Designing a minibinder against a Pseudomonas phage tail protein

Target, a phage tail protein from Pseudomonas: MSEHTRGPLEFSSAGFGSKSGITVDEYFIRRPEDDVAVAADVIDPETGAPSESNARRLVACWNACQNIATDAIESGSLDLFQLQLDRMVLTQQRDELLSIARRWAAIDAQWHPDRYESEKAELLINTKAAIAKATA

Starting binder: SEEYRADLRAMVERMVDTYVRKGLSPEATFSNVGRIVMRHIPSPDDRRWLMEAAFERIEEHFAGVDRDELFALVGMN

Predicted starting complex, target first:
């Protein structure tokens, strides 16, 4: 079975016109080194018109995945949905830890032992919980 | 009318030349021209005449192309 064209690819347009006023535009997805087309006539299927947006997206997706086997993408071995969920969890944990760190820094910068005792106790509990979540 | 036809023929020949330069086969070239012609040219007679011009130009680039096979690909046989 042949491998996919690796890339990187580019998209380009070509225009054809007549003196009678016919104008034809077309988007190609091509290898930049020899201008050979991987795909031609990239359109918006809803309108039938040439689609720069679809050409741009196809190229972006192709180049992002150029070193990943097609069957790995099709089989779900690369689980982009789970990676996005994991990123959202890590972002939330990072933001919680940053918030806690800023509160500690504020206490240290304004040293008043009696003023912050209850806040320090609450903050210590929250710090331990956030560390446990981030290290689980 | 003659100026109109010469103008459209030149456009179709430029399309064929472009597709050939981009590495398309005679079949892919003819099919692509067919889609563009059907999209932009309302007259069935002009469509047929333009596809004849496309075939003649494809013959200049490729040996041994079968007219009947190409026209079958675009539903004009």
């Amino acid at each position: 079975m042949s491998e996919h064209t690796r890339g990187p690819l580019e998209f380009s347009s070509a225009g054809f016109g007549s003196k009678s006023g016919i104008t034809v535009d077309e988007y190609f997805i091509r290898r930049p080194e020899d201008d050979v087309a991987v795909a031609a006539d990239v359109i918006d299927p809803e309108t039938g018109a040439p689609s720069e947006s679809n050409a741009r997206r196809l190229v972006a997706c192709w180049n992002a995945c150029q070193n990943i086997a097609t069957d790995a993408i099709e089989s779900g071995s690369l689980d982009l949905f789970q990676l996005q969920l994991d990123r959202m969890v890590l972002t939330q944990q990072r933001d919680e830890l940053l918030s806690i760190a800023r509160r500690w820094a504020a206490i240290d910068a304004q040293w008043h032992p009696d003023r912050y005792e209850s806040e320090k106790a609450e903050l210590l509990i929250n710090t331990k919980a956030a560390i446990a979540k981030a290290t689980a | 009318s003659e100026e109109y036809r010469a103008d459209l023929r030149a456009m179709v020949e430029r399309m064929v030349d472009t597709y050939v330069r981009k590495g398309l086969s005679p079949e892919a070239t003819f099919s692509n021209v067919g889609r563009i012609v059907m999209r932009h040219i309302p007259s069935p007679d002009d469509r047929r005449w333009l596809m004849e011009a496309a075939f003649e130009r494809i013959e200049e680039h490729f040996a041994g192309v079968d007219r009947d096979e190409l026209f079958a690909l675009v539903g004009m046989n």

Binding was never measured here: every structure and outcome below is a computed prediction.

1. What does swapping Gly23 to Arg, in a loop of the starting binder, do? Result: The swap is predicted to improve binding, and this candidate becomes the running best. Glycine makes no lasting contact, whereas arginine reaches Val36 in a target loop. Elsewhere, binder Leu8 and Met11 gain contact with target Ile22 and Val24 respectively, and binder Asn32 hydrogen-bonds to target Glu26. The benefit may come from both the added side chain and a closer overall fit.

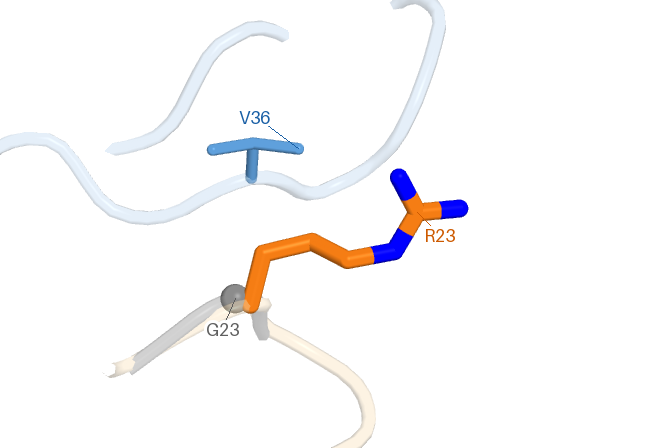
Gly23 to Arg beside target Val36, with the old residue in gray, the new side chain in orange and the target's residues in blue. Each close-up shows one of several predicted models, with close polar atoms joined by dashes; some don't hold up in repeat predictions, and the text doesn't count them.

2. How does Tyr19 to Phe, in the binder's first helix, fare? Result: The modelled interaction gets much weaker, and the swap is dropped. Tyr19 lies against the target's strand residues Glu26 and Phe28 and hydrogen-bonds to Glu26. Phenylalanine keeps the ring but lacks the hydroxyl, and the binder can no longer be placed reliably, which suggests that this version of the design depends on that bond.

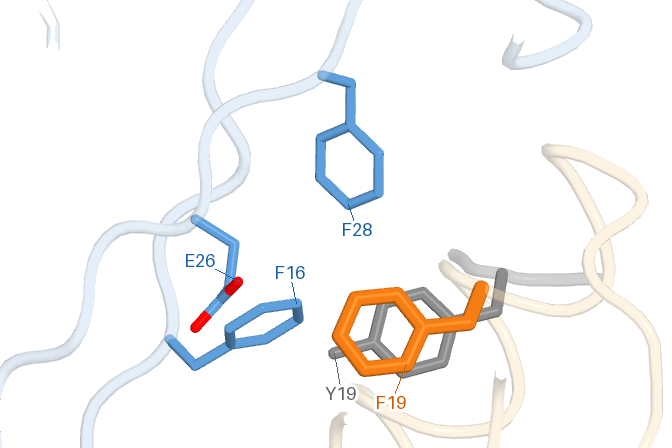
Tyr19 to Phe, with target Phe16, Glu26 and Phe28.

3. What follows from Met11 to Phe, also in the first helix? Result: The candidate is inferior by the score, so Met11 stays. Methionine covers a largely nonpolar patch formed by target Phe16, Gly17, Ile22 and Val24. Phenylalanine covers it too and adds target Ser18, but binder Leu8 leaves target Ile22 and binder Asn32 loses its bond to target Glu26. In these surroundings, the rigid ring may shift how the helices sit.

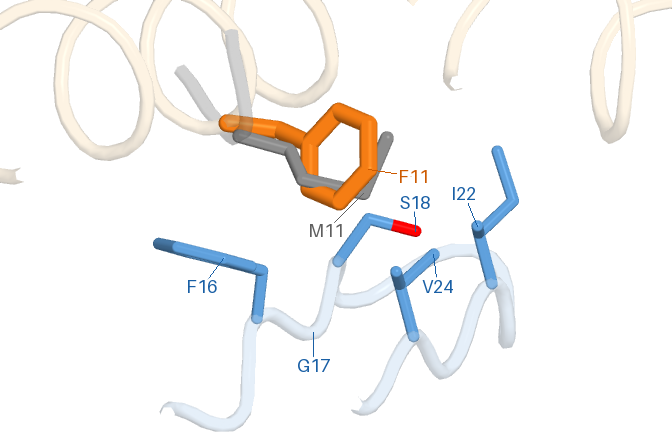
Met11 to Phe, with target Phe16, Gly17, Ser18, Ile22 and Val24.

4. What happens with Lys22 to Leu, at the end of the first helix? Result: The predicted effect is strongly negative, and lysine is kept. Lys22 rests against target Phe28, Asp35 and Ala37, forming a salt bridge with Asp35 and a backbone-to-backbone hydrogen bond with Ala37. With leucine, no dependable binding arrangement emerges. Losing the charge pair is a plausible contributor.

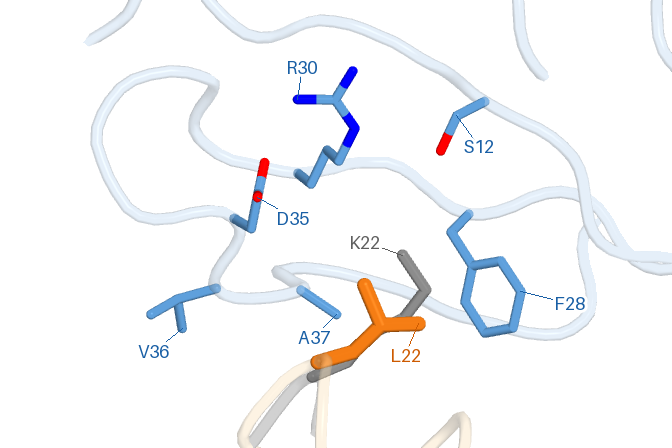
Lys22 to Leu, with target residues including Phe28, Asp35 and Ala37.

5. How does a candidate fare that combines Leu8 to Ile and Tyr19 to Phe in the first helix, Leu24 to Phe in the loop and Arg35 to Phe in the second helix? Result: It is far inferior by the score and is set aside. In the running best, Leu8 meets target Ile22, Tyr19 bonds to target Glu26, Leu24 grazes target Ala37 and Arg35 forms a salt bridge with target Asp41. The candidate's position on the target is uncertain. Tyr19 to Phe alone already causes a large drop in this design, so the other swaps cannot be judged.

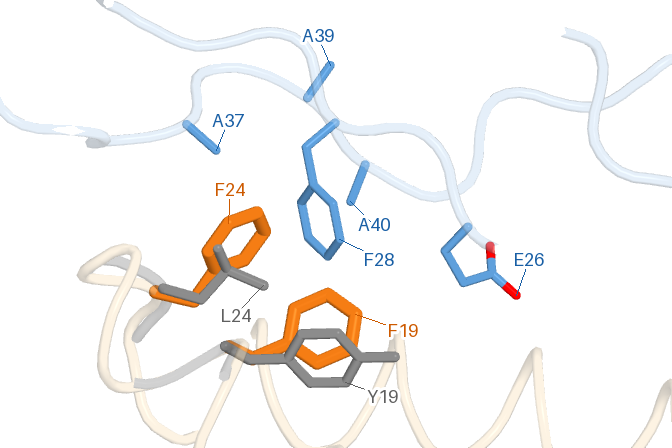
Tyr19 to Phe and Leu24 to Phe, with target Glu26, Phe28, Ala37, Ala39 and Ala40.

6. What is the effect of Asn32 to Ser, in the second helix? Result: The swap is predicted to impair binding and is not kept. The shorter serine gives up asparagine's hydrogen bond to target Glu26 and only brushes target Asp41. Binder Leu24 gains contact with target Ala40, but Leu8 parts from target Ile22, Met11 parts from target Val24, and Arg39 loses its salt bridge with target Asp41. Serine may be too small to offer much in return.

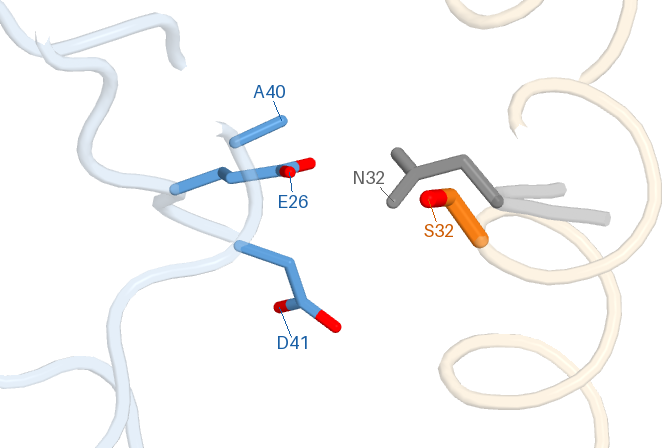
Asn32 to Ser, with target Glu26, Ala40 and Asp41.

7. What about Asn32 to Ile? Result: The modelled interaction is essentially unchanged, and the running best stands. The contacts lost with serine are lost here too, but isoleucine settles against target Asp41. In addition, binder Tyr19 meets target Phe16, Arg35 bonds to the backbone of target Gly48, and Arg39 reaches target Ala49. These gains appear to offset the losses, so the hydrogen bond from position 32 seems replaceable.

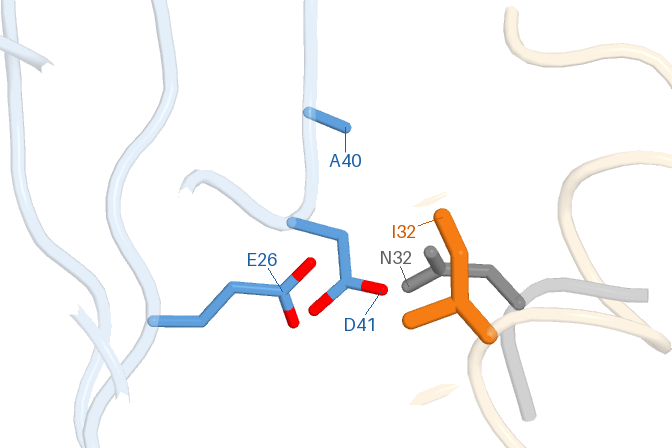
Asn32 to Ile, with target Glu26, Ala40 and Asp41.

8. How does Leu8 to Ile, in the first helix, compare? Result: The candidate is about level by the score, and Leu8 remains. Leucine leans on target Ile22, while its isomer, branched nearer the backbone, only skims it. Binder Asp7 gains a hydrogen bond to target Ser18, and Met11 loses touch with target Gly17. Close packing at position 8 does not seem essential.

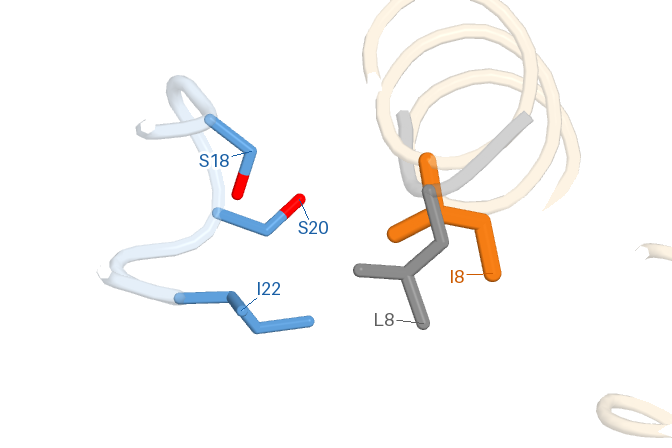
Leu8 to Ile, with target Ser18, Ser20 and Ile22.

9. What does Met15 to Ile, in the first helix, bring? Result: The modelled interaction gets stronger, and Ile15 joins Arg23 in the running best. Methionine contacts target Phe16, whereas isoleucine contacts both Phe16 and Val24. A compact, less flexible hydrophobic side chain probably suits this nonpolar strand surface, enough to outweigh the loss of the bond between binder Asn32 and target Glu26.

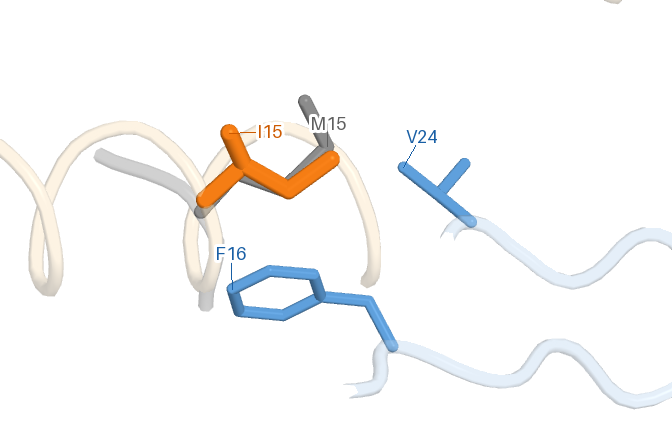
Met15 to Ile, with target Phe16 and Val24.

10. What comes of Tyr4 to Ile, Met11 to His and Tyr19 to Ile in the first helix, together with His40 to Asn in the second? Result: The set is predicted to impair binding severely and is discarded. Beforehand, Tyr4 touches target Ser20, Met11 and His40 both cover target Ile22 and Val24, and Tyr19 lies on target Glu26, Phe28 and Ala40. The candidate yields no trustworthy complex. A polar histidine on the nonpolar patch and the missing ring at position 19 are possible causes, but neither is tested alone.

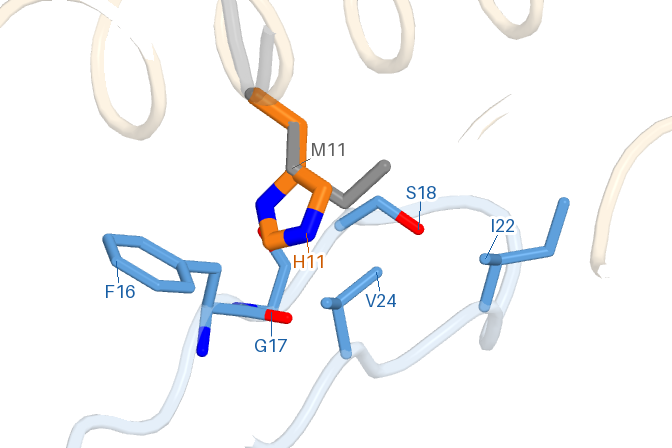
Met11 to His, laid onto the earlier design's pose, with target Phe16, Gly17, Ser18, Ile22 and Val24.

11. What comes of Met11 to Ile, Thr18 to Val and Lys22 to His in the first helix, plus Leu24 to Met in the loop? Result: The modelled interaction gets far weaker, so none is carried forward. In the running best, Met11 and Thr18 contact target Phe16, Leu24 contacts target Ala37, and Lys22 pairs with target Asp35. Histidine, shorter and mostly uncharged, would probably not sustain that salt bridge. However, the candidate cannot be positioned with confidence, and no single swap can be blamed.

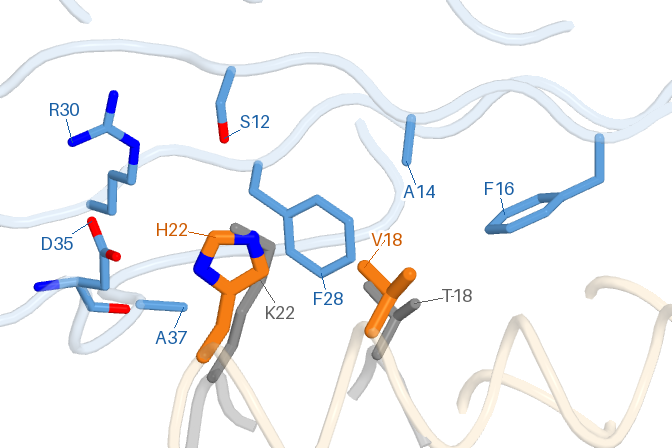
Lys22 to His and Thr18 to Val, with target residues including Phe16, Phe28, Asp35 and Ala37.

12. How does Tyr19 to Phe fare in the present running best? Result: The predicted effect is positive, and Phe19 is adopted. The ring keeps its contacts with target Glu26, Phe28 and Ala40 without the hydrogen bond. Binder Arg39 now forms a salt bridge with Glu26, perhaps replacing the hydroxyl as its polar partner, while binder Asp7 loses a hydrogen bond to target Ser20. This candidate differs from candidate 2 only by Ile15, so one nearby residue reverses the predicted effect of the swap.

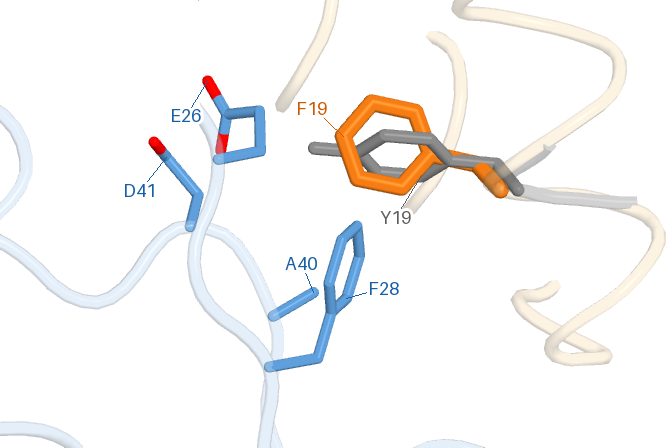
Tyr19 to Phe, with target Glu26, Phe28, Ala40 and Asp41.

13. What comes of Met11 to Phe in the first helix, Leu24 to Val in the loop, and Asn32 to Ile and Met38 to Phe in the second helix? Result: The candidate is superior by the score, and all four swaps enter the running best. Phe11 holds target Phe16, Gly17 and Ile22, trading Val24 for Ser18. Ile32 sits against target Asp41, which asparagine only grazes. Position 24 stays at the fringe, and position 38 has no stable target contact before or after. Binder Arg35 gains a salt bridge with target Glu26, and Arg39 reaches target Ala49 and the backbone of Thr47. In exchange, Asp7 loses its bond to the backbone of target Ser20, Arg14 leaves target Phe16, and Ile15 leaves target Val24. Credit belongs to the set: tried singly in an earlier design, Phe11 is unfavorable and Ile32 neutral.

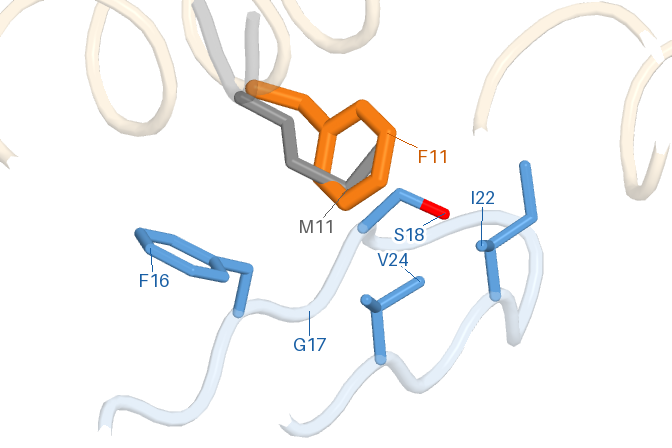
Met11 to Phe, with target Phe16, Gly17, Ser18, Ile22 and Val24.

14. What does Asp7 to His, early in the first helix, do? Result: It is predicted to impair binding greatly, and Asp7 is retained. Aspartate fits against target Ser18 and Lys19 and hydrogen-bonds to the Lys19 backbone. With histidine, the binder has no well-defined place on the target. A small carboxylate is a good acceptor for a backbone amide, and the bulkier ring probably cannot reproduce that fit.

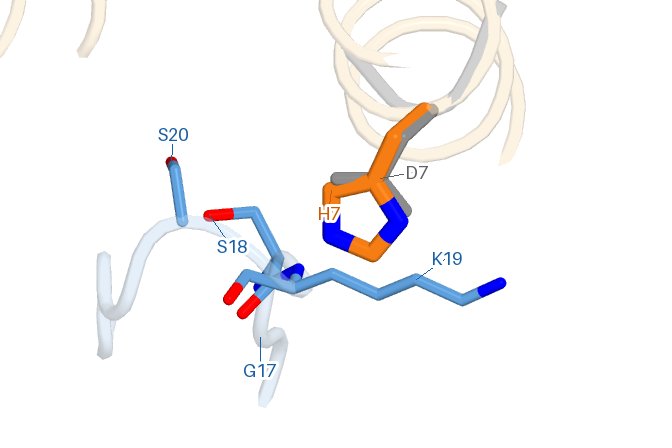
Asp7 to His, laid onto the earlier design's pose, with target Gly17, Ser18, Lys19 and Ser20.

15. How does a candidate fare with Leu8 to Pro and Phe19 to Gly in the first helix, Arg23 to Glu in the loop and Ile32 to Leu in the second helix? Result: The predicted effect is sharply negative, and the running best stands. Leu8 is only lightly engaged beforehand, but Phe19 contacts target Glu26 and Phe28, Arg23 target Val36, and Ile32 target Asp41. No reliable complex is predicted afterward. Proline and glycine tend to destabilize helices, glycine removes the ring, and glutamate adds negative charge near an acidic surface. Any of these could contribute.

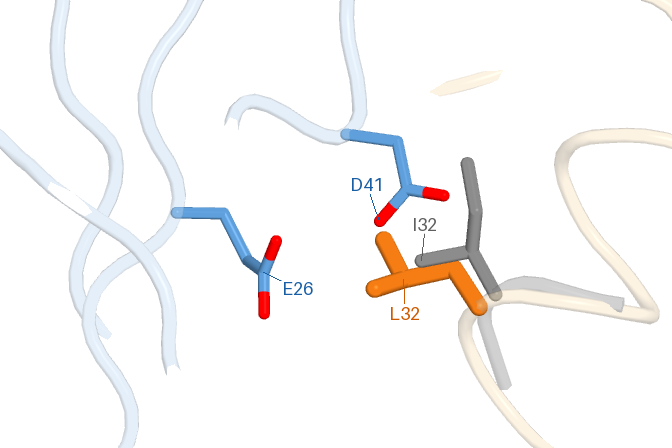
Ile32 to Leu, laid onto the earlier design's pose, with target Glu26 and Asp41.

16. What does Ile32 to Leu do by itself? Result: The modelled interaction gets weaker, so Ile32 stays. Leucine still contacts target Asp41, and binder Phe11 gains target Val24, but the salt bridge between binder Arg35 and target Glu26 disappears. Since the isomers are similarly hydrophobic, shape is the likely difference, perhaps through its influence on Arg35 one helical turn away.

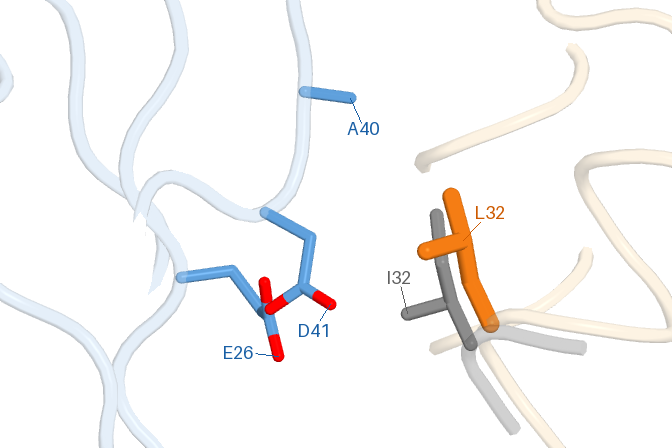
Ile32 to Leu, with target Glu26, Ala40 and Asp41.

17. What is the effect of Arg39 to Ser, in the second helix? Result: Predicted binding hardly changes, and the running best keeps arginine. Arg39 hydrogen-bonds to the backbone of target Thr47 and rests on target Ala49, while serine makes no consistent contact. These contacts with a target loop apparently add little.

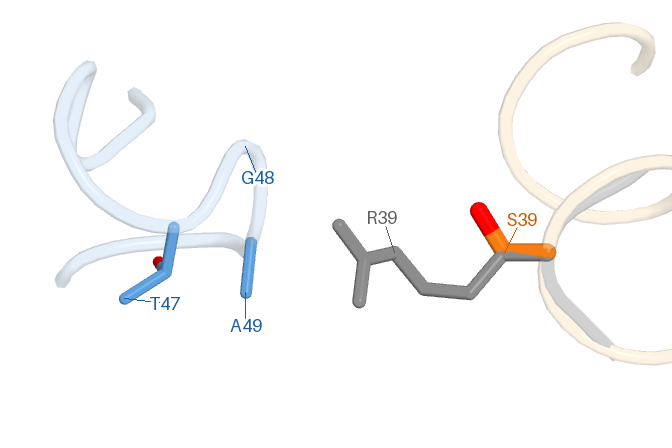
Arg39 to Ser, with target Thr47, Gly48 and Ala49.

18. How does Thr18 to Leu, in the first helix, compare? Result: This candidate is inferior by the score and is not adopted. Threonine touches target Phe16, and leucine adds target Phe28. Binder Phe11 and Arg14 also gain target Val24 and Phe16 respectively. However, binder Ile36 loses target Glu26, and binder Lys22 comes close to the likewise positive target Arg30. That repulsion may outweigh the extra packing.

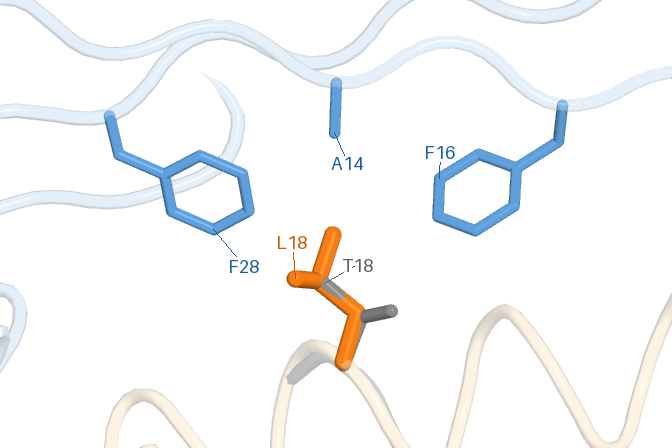
Thr18 to Leu, with target Ala14, Phe16 and Phe28.

19. What does Lys22 to Leu do in the present running best? Result: The predicted effect is negative, and Lys22 is kept. Unlike in candidate 4, the binder holds its place: leucine retains contact with target Phe28 and Asp35, along with the backbone bond to Ala37. The salt bridge with Asp35 is gone, though, and binder Phe19 trades target Phe28 for Phe16. Both candidates suggest that the positive charge matters here.

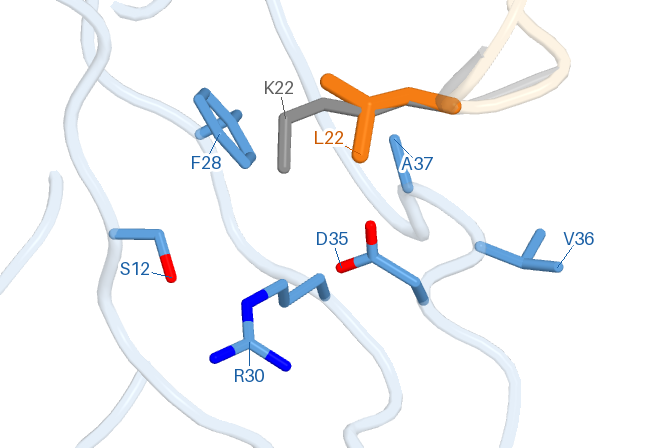
Lys22 to Leu, with target residues including Phe28, Arg30, Asp35 and Ala37.

The best design overall is candidate 13, which is far superior to the start by the score and has a confidently predicted interface. It carries Met11 to Phe, Met15 to Ile, Tyr19 to Phe, Gly23 to Arg, Leu24 to Val, Asn32 to Ile and Met38 to Phe.

Final binder: SEEYRADLRAFVERIVDTFVRKRVSPEATFSIVGRIVFRHIPSPDDRRWLMEAAFERIEEHFAGVDRDELFALVGMN

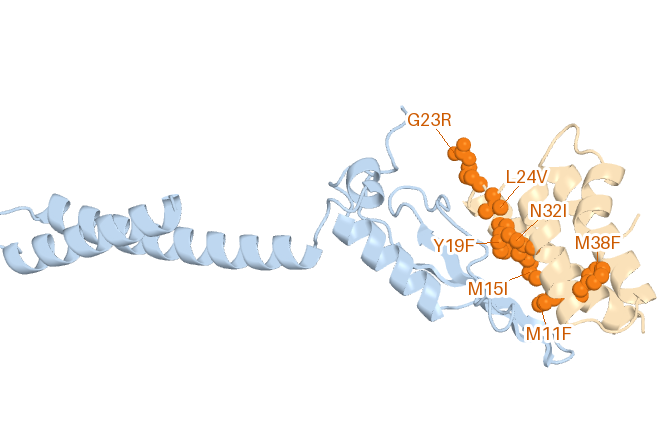
The whole final complex, with the target in pale blue, the binder in pale orange and side chains that differ from the start as orange spheres.

The predictions favor a binder whose first helix lays hydrophobic side chains across the target's strands: Phe11 over target Phe16 and Ile22, a compact Ile15 on target Phe16, and an aromatic ring at position 19 against target Glu26 and Phe28. Polar anchors flank this core, with a small acceptor, Asp7, at the backbone of target Lys19 and a positive Lys22 at target Asp35. In the loop, Arg23 extends the interface to target Val36. On the second helix, the favored arrangement has Ile32 against target Asp41, Arg35 pairing with target Glu26 and Asp41, and Ile36 and His40 covering target Val24.

The predictions disfavor histidine at binder position 7, leucine at 18 or 22, and serine or leucine at 32, while isoleucine at 8 and serine at 39 make little difference. Some preferences depend on context: Phe19 is favored over tyrosine only once Ile15 is present, and Phe11 appears in an improved design only alongside other swaps.